Antibody variants against Legionella secretion system protein D

A tyrosine on one of the target's strands is the landmark of this site, with loops from both antibody chains converging on it. The target is Legionella secretion system protein D from Flavobacteriales, possibly just one domain of it. The structures here are computed, so every binding effect is a prediction rather than a measurement.

Target sequence: MKYNMETQINDEFRDLKDELKKLNIEVLKIEKIGNGNMDFHEVFYKSPRFEEVKSVYVHLEKIDELIERFKEAYQ

Starting Fv: VH: QVQLQQSGPRLVRPSQTLSLTCAISGDSEPVLVLVLNWIRQSPSRGLEWLGYTILGIDQINDYAVSVKSRITVNPDTSRNQFTLQLNSVTPEDTALYYCARTDSGGAFAYWGQGTLVTVSS VL: QSALTQPASVSGSPGQSITISCTGTSSNIGGNNYVSWYQQHPDKAPKVLLYYVNLRPSGVSSRFSGSKSGNTASLTISGLQAEDQADYHCSSAVSGFSSVFGGGTKLTVL

In silico complex, binder last:
Amino acid sequence: MKYNMETQINDEFRDLKDELKKLNIEVLKIEKIGNGNMDFHEVFYKSPRFEEVKSVYVHLEKIDELIERFKEAYQ
Amino acid sequence: QVQLQQSGPRLVRPSQTLSLTCAISGDSEPVLVLVLNWIRQSPSRGLEWLGYTILGIDQINDYAVSVKSRITVNPDTSRNQFTLQLNSVTPEDTALYYCARTDSGGAFAYWGQGTLVTVSS
Amino acid sequence: QSALTQPASVSGSPGQSITISCTGTSSNIGGNNYVSWYQQHPDKAPKVLLYYVNLRPSGVSSRFSGSKSGNTASLTISGLQAEDQADYHCSSAVSGFSSVFGGGTKLTVL
Repeated sequence: MKYNMETQINDEFRDLKDELKKLNIEVLKIEKIGNGNMDFHEVFYKSPRFEEVKSVYVHLEKIDELIERFKEAYQ
Repeated sequence: QVQLQQSGPRLVRPSQTLSLTCAISGDSEPVLVLVLNWIRQSPSRGLEWLGYTILGIDQINDYAVSVKSRITVNPDTSRNQFTLQLNSVTPEDTALYYCARTDSGGAFAYWGQGTLVTVSS
Repeated sequence: QSALTQPASVSGSPGQSITISCTGTSSNIGGNNYVSWYQQHPDKAPKVLLYYVNLRPSGVSSRFSGSKSGNTASLTISGLQAEDQADYHCSSAVSGFSSVFGGGTKLTVL
């Protein structure tokens, strides 16, 4: 179970990184927030729109929705 | 621009409940959730983080140990608002109350205008 | 009282560098990089100077820099200017999105 959860997390974050890279957004770091009861991560990224590093909080179950939000915002 | 607008009474009697509301507007970032906080400031204790809630996901809150027995922070996703309720107040709860949004690196990047609440008979 | 310890006051002359410390424990500053610094002028809300130990938001001067070692975070202001006279606050995450503040430091520019 725990191994499968970590593998699933890595796969979903890989998709996030790949899709954001297509938008010229570089994911710099992904940091887990809280304990196993929260499943939040902070995604640090560099965007062509900003000079400073930006970040967004994402719940593990919402990564695909986050990808779609970035596509909508950067289209 | 992200804006946080506070509302609520400025005078509360001891033993009653202090209630404040904070409305969020102007968000243009691709975010799914908003991490929202109440922070207060007094001359004697400086800035004090009181608690947070998250808009966009159900029932995730935490509170400072010093107020945990008396505080509730409630999200209202439909109105893009959140509230503070602090029960059984005393004059020690007199302070300037801010709502604030957590942004990159845990920083409070957006602040409401502040509400000076006096607890007095 | 405050979960993080800052000196109550510091002072410096224009052009000098000053450092403000913020000391906590392994449960906050020592255990994560969610450390922030805020500048607050009278009658105004705090404004972020630094986040994630040493990152600067757009518009914040490079005269402001941050570091962390063990349980102590530091804010350094180089080339001190009159407008730097303000209160300075540190904060750190504790667990999840929960945070604590330092007691604040009044900076006087002589």

H: and L: mark the antibody's heavy and light chains, and unprefixed residues belong to the target. Numbering is sequential along each chain.

At the start, CDR-H3 lies against that tyrosine, Y57, and nearby E42 and S55. CDR-H1 reaches the helix carrying R69, CDR-H2 covers F40, and the light chain meets the strand from K29 to I33. Each variant is made from, and compared with, the best so far: the working design.

The sequence containing P to G at H:30, T to F at H:102 and G to V at H:105 is predicted to bind far more loosely. Originally, H:P30 rests on R69, F70 and A73, H:T102 touches Y57, and the H:G105 backbone hydrogen-bonds to E42. The variant cannot be placed reliably. A floppier CDR-H1 or crowded CDR-H3 could be responsible.

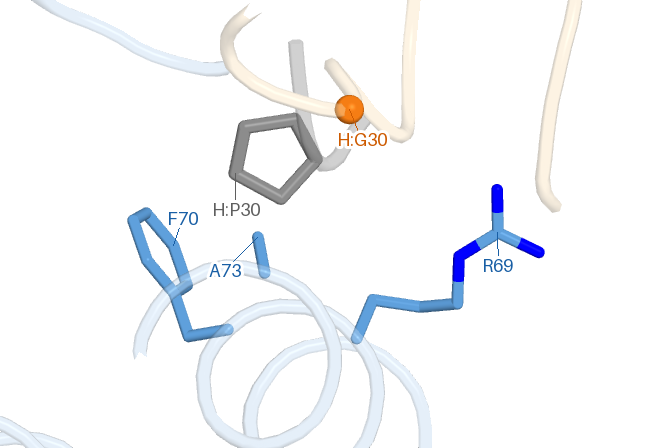
P to G at H:30, with the old side chain gray, the new residue orange and target R69, F70 and A73 blue. Throughout, dashed lines are the polar contacts of just the one model drawn; the discussion ignores those that don't recur across predictions.

With V to M at H:33, the computed binding call is essentially unchanged. Methionine keeps this CDR-H1 position on F40 and extends to Y57, while H:I60 also meets F40. The extra contact brings no evident benefit, so valine stays.

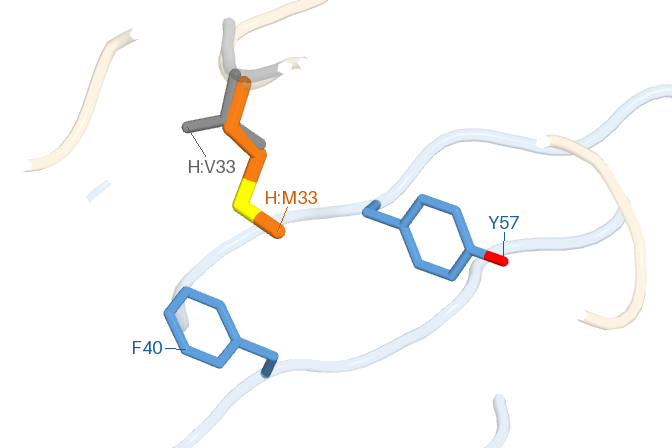
V to M at H:33, beside F40 and Y57.

For T to W at H:102, Y to L at L:34 and Y to H at L:52, we'd expect weaker binding. Tryptophan adds a hydrogen bond to Y57, but the H:D103 backbone loses its own. The tyrosines, in CDR-L1 and CDR-L2, between them cover I33 and F44 and hydrogen-bond to K29, E31 and E42. Neither replacement keeps a stable contact, which probably contributes to the loss.

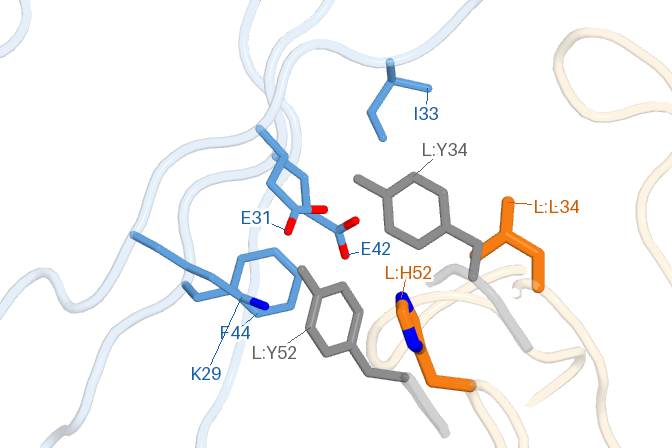
Y to H at L:52 and Y to L at L:34, with K29, E31, I33, E42 and F44.

Here's what S to W at H:104 does: it leaves predicted affinity about the same. Serine's hydrogen bonds to S55 give way to a backbone bond to E42, and H:V35 meets Y57. Meanwhile H:T102 and H:D103 lose their Y57 contacts and L:Y34 its bond to E42. The contacts don't explain why this costs so little, and serine is retained.

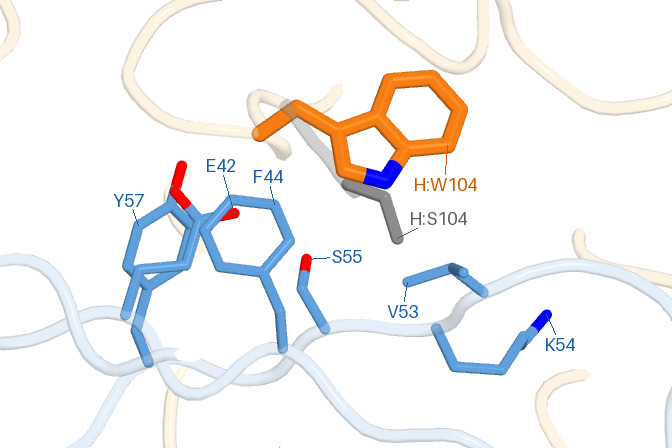
S to W at H:104, near E42, S55 and Y57.

Modelled binding with L to M at H:32 surpasses that of the working design. Leucine lies against K62, E65, L66 and R69. Methionine keeps these and reaches V58, so its longer, unbranched chain may fit better between helix and strand. Although L:Y52 loses its hydrogen bond to K29, the mutation is carried forward.

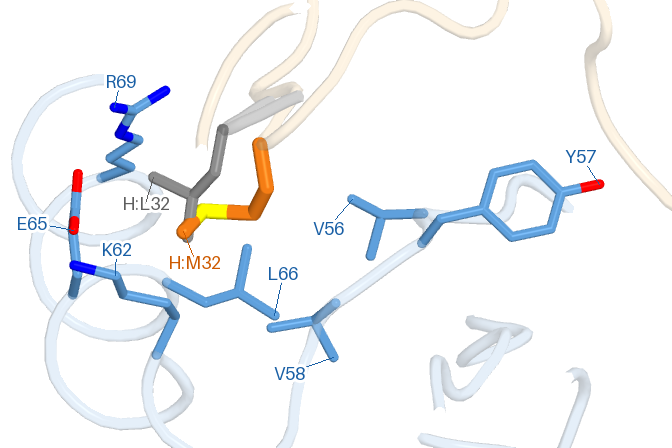
L to M at H:32, among V58, K62, E65, L66 and R69.

The sequence containing E to M at H:29, V to M at H:33 and S to L at H:104 is predicted to bind far more loosely. In the working design, H:E29 forms a salt bridge with R49 and hydrogen-bonds to Y45 and Y74, H:V33 touches F40, and H:S104 bonds to S55. No trustworthy complex emerges for the variant, though hydrophobic replacements could not supply those polar side-chain interactions.

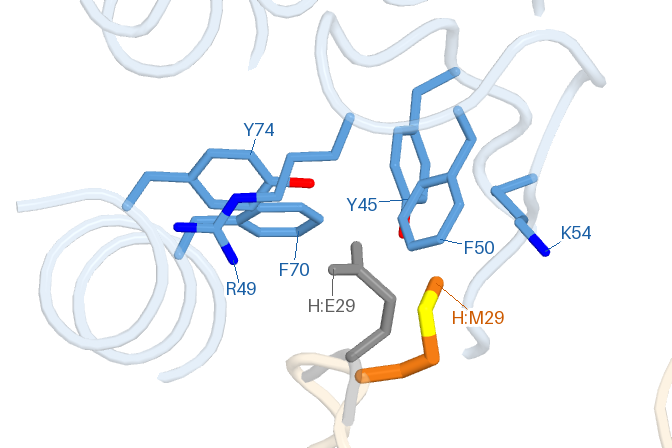
E to M at H:29, with Y45, R49, F50 and Y74.

With Y to M at L:52, the computed call is weakened binding. Tyrosine lies across K29, E31 and F44 and hydrogen-bonds to E31, whereas methionine finds no lasting partner. L:Y34 also stops packing against E42, and L:Y51 loses its bond to the V53 backbone. The ring and hydroxyl apparently help seat this part of the light chain.

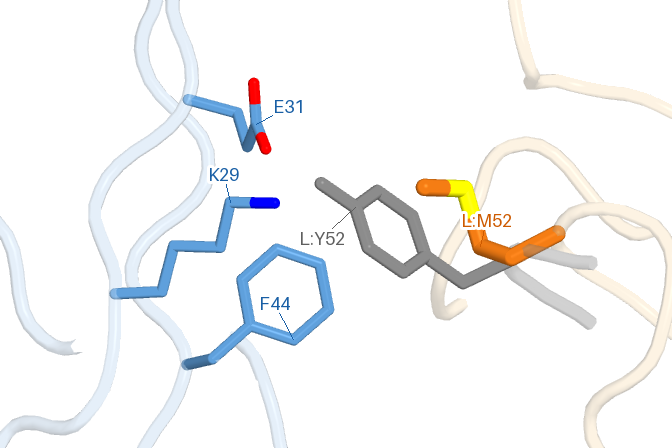
Y to M at L:52, beside K29, E31 and F44.

For V to M at H:33, now alongside H:M32, we'd expect weaker binding than the working design's. As before, methionine adds Y57 to valine's F40 contact, and H:I60 gains F40. Those same gains accompanied a neutral result earlier, so they don't explain the decline. Perhaps adjacent methionines are harder to accommodate.

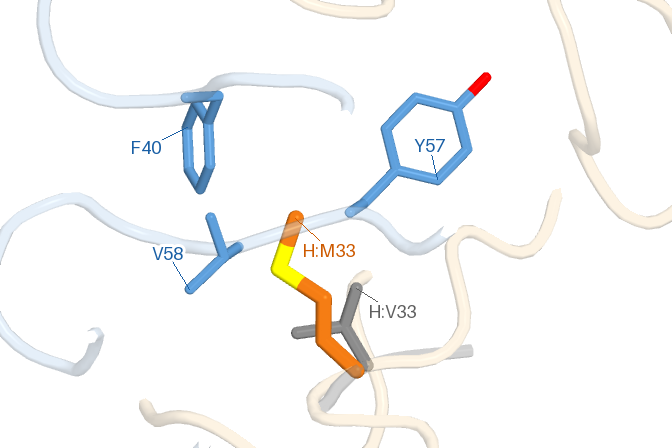
V to M at H:33, with F40, Y57 and V58.

Here's what P to I at H:30 does: it raises predicted affinity. Proline sits against R69, F70 and A73, while isoleucine keeps F70 and reaches V56. Elsewhere, H:E29 loses its bond to Y45, H:M32 leaves K62 and H:I60 leaves M38. Better hydrophobic packing or a less constrained backbone may outweigh those losses. H:I30 joins the working design.

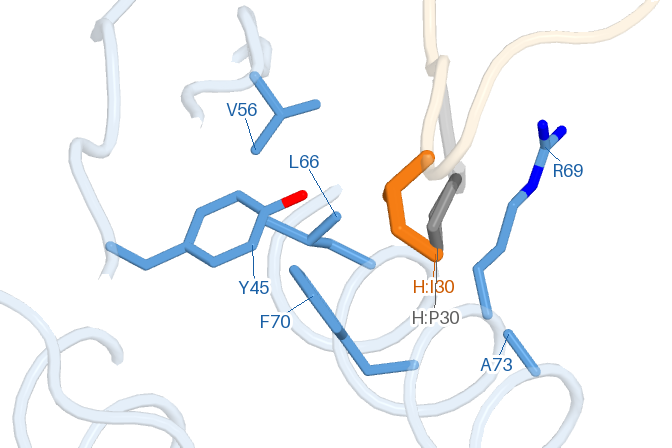
P to I at H:30, near V56, R69, F70 and A73.

Modelled binding with S to K at H:104, G to E at H:105 and Y to I at L:51 trails the working design's by a wide margin. The original residues hydrogen-bond to S55, E42 and the V53 backbone, respectively. The variant's placement is uncertain, but glutamate could crowd and repel E42, and isoleucine lacks the framework tyrosine's hydroxyl.

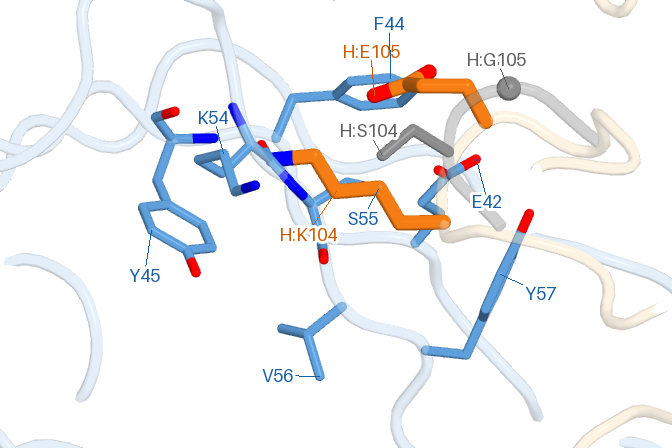
S to K at H:104 and G to E at H:105, laid onto the earlier design's pose near E42, K54, S55 and Y57.

The sequence containing I to A at H:54 is predicted to bind about as tightly. Shortening this CDR-H2 residue removes its F40 contact, and L:F97 leaves M38. In possible compensation, H:V33 forms a backbone-to-backbone hydrogen bond with Y57 and H:I57 meets E61. The isoleucine seems dispensable, but the working design stays as it is.

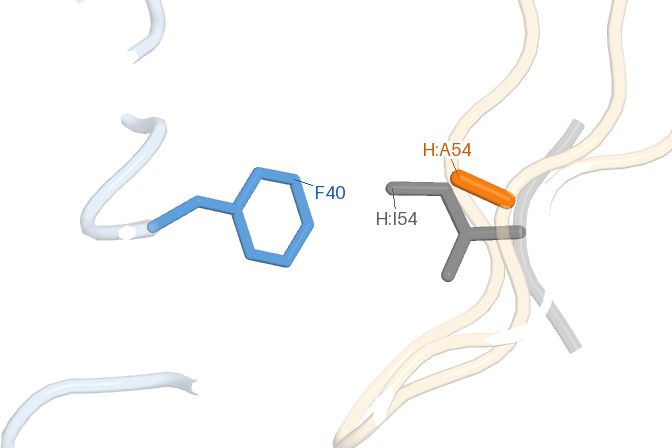
I to A at H:54, beside F40.

With I to V at H:57, I to T at H:60 and G to D at L:96, the computed call is roughly unchanged. The original residues only graze the target, as does the new valine. Threonine settles against M38, and the CDR-L3 aspartate touches G36 and M38 and hydrogen-bonds to the N37 and M38 backbone. The cost of desolvating aspartate, or the loss of L:Y51's bond to V53, may cancel these gains. None is kept.

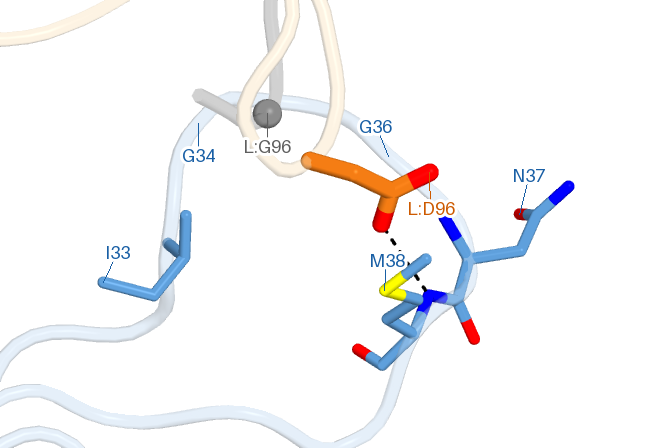
G to D at L:96, with G36, N37 and M38.

For I to A at H:54, I to K at H:57 and G to Q at H:106, we'd expect stronger binding. Where H:I57 only brushes H59, lysine lies along H59 and E61, bonding to H59 through its backbone and forming a salt bridge with E61. H:A54 scarcely reaches F40, and H:Q106 preserves glycine's backbone bond to Y57. H:V33 and H:S104 gain bonds to the Y57 and S55 backbones, respectively, while L:F97 leaves M38. Charge pairing is a plausible explanation, since the alanine alone was neutral, but neither lysine nor glutamine is tested separately. All three are carried forward.

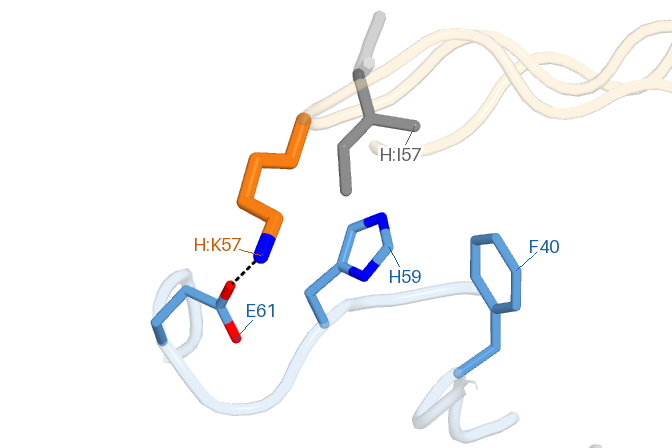
I to K at H:57, near F40, H59 and E61.

Here's what M to L at H:32 does: it keeps predicted affinity about level. Leucine holds E65, L66 and R69 but gives up V56 and V58. H:V33 picks up V58 while losing its backbone bond to Y57. Methionine's earlier advantage therefore seems to depend on its surroundings, though it stays in the working design.

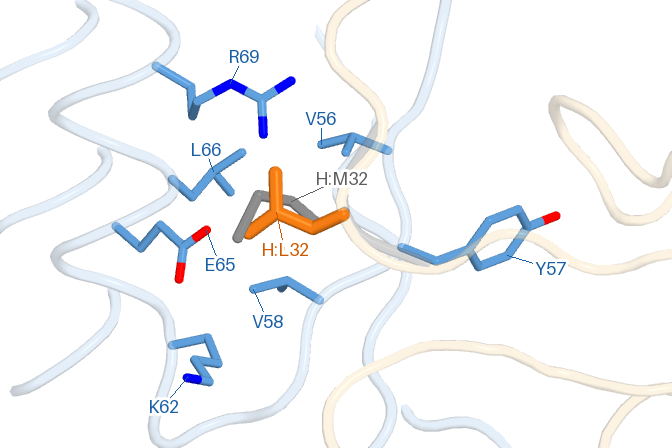
M to L at H:32, among V56, V58, E65, L66 and R69.

Modelled binding with I to Y at H:30, Y to Q at L:52 and N to W at L:54 falls far behind the working design's. H:I30 by now rests on R69, F70 and A73, and tyrosine retains only R69. Glutamine keeps K29 and F44 but loses E31, and neither residue at L:54 engages the target consistently. H:V33 and H:S104 also lose their bonds to the target backbone. Poor fit at the helix and the loss of E31 may both contribute.

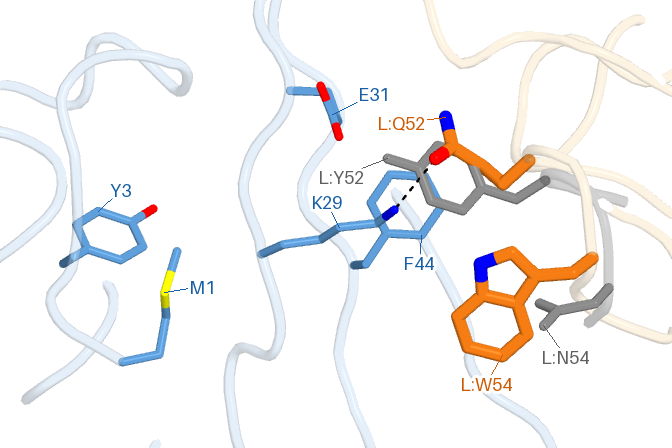
Y to Q at L:52 and N to W at L:54, with M1, Y3, K29, E31 and F44.

The best design overall carries P to I at H:30, L to M at H:32, I to A at H:54, I to K at H:57 and G to Q at H:106. It is predicted to bind far better than the start, with a confidently modelled interface.

Final Fv: VH: QVQLQQSGPRLVRPSQTLSLTCAISGDSEIVMVLVLNWIRQSPSRGLEWLGYTALGKDQINDYAVSVKSRITVNPDTSRNQFTLQLNSVTPEDTALYYCARTDSGQAFAYWGQGTLVTVSS VL: QSALTQPASVSGSPGQSITISCTGTSSNIGGNNYVSWYQQHPDKAPKVLLYYVNLRPSGVSSRFSGSKSGNTASLTISGLQAEDQADYHCSSAVSGFSSVFGGGTKLTVL

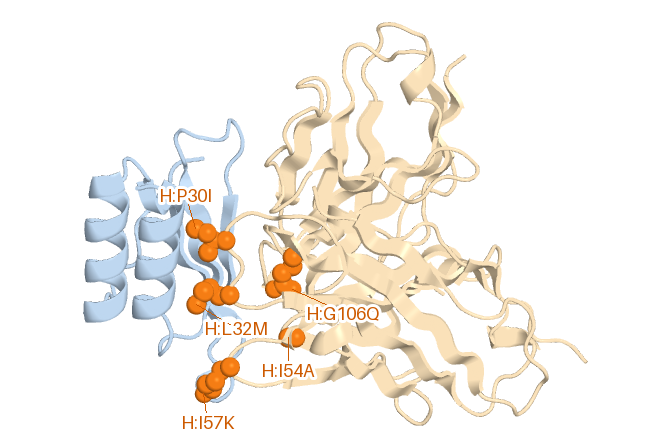
The final complex, with the target pale blue, the antibody pale orange and side chains that differ from the start as orange spheres.

Against this target, the predictions favor aliphatic side chains where CDR-H1 meets the helix and neighbouring strand: isoleucine at H:30, methionine at H:32 (or leucine, in the final setting) and a compact valine at H:33. They favor a CDR-H3 that hydrogen-bonds to Y57, S55 and E42, largely through its backbone, and, as part of a combination, lysine at H:57 facing E61. On the light chain, the preferred designs keep aromatic residues, most clearly L:Y52 over K29, E31 and F44, along with L:Y34 at E42 and L:F97 against I33, F40 and Y57.

The predictions argue against replacing L:Y52 or placing methionine at H:33 beside H:M32. Glycine or tyrosine at H:30 and larger residues at H:105 also look risky, though that evidence comes only from combined mutations.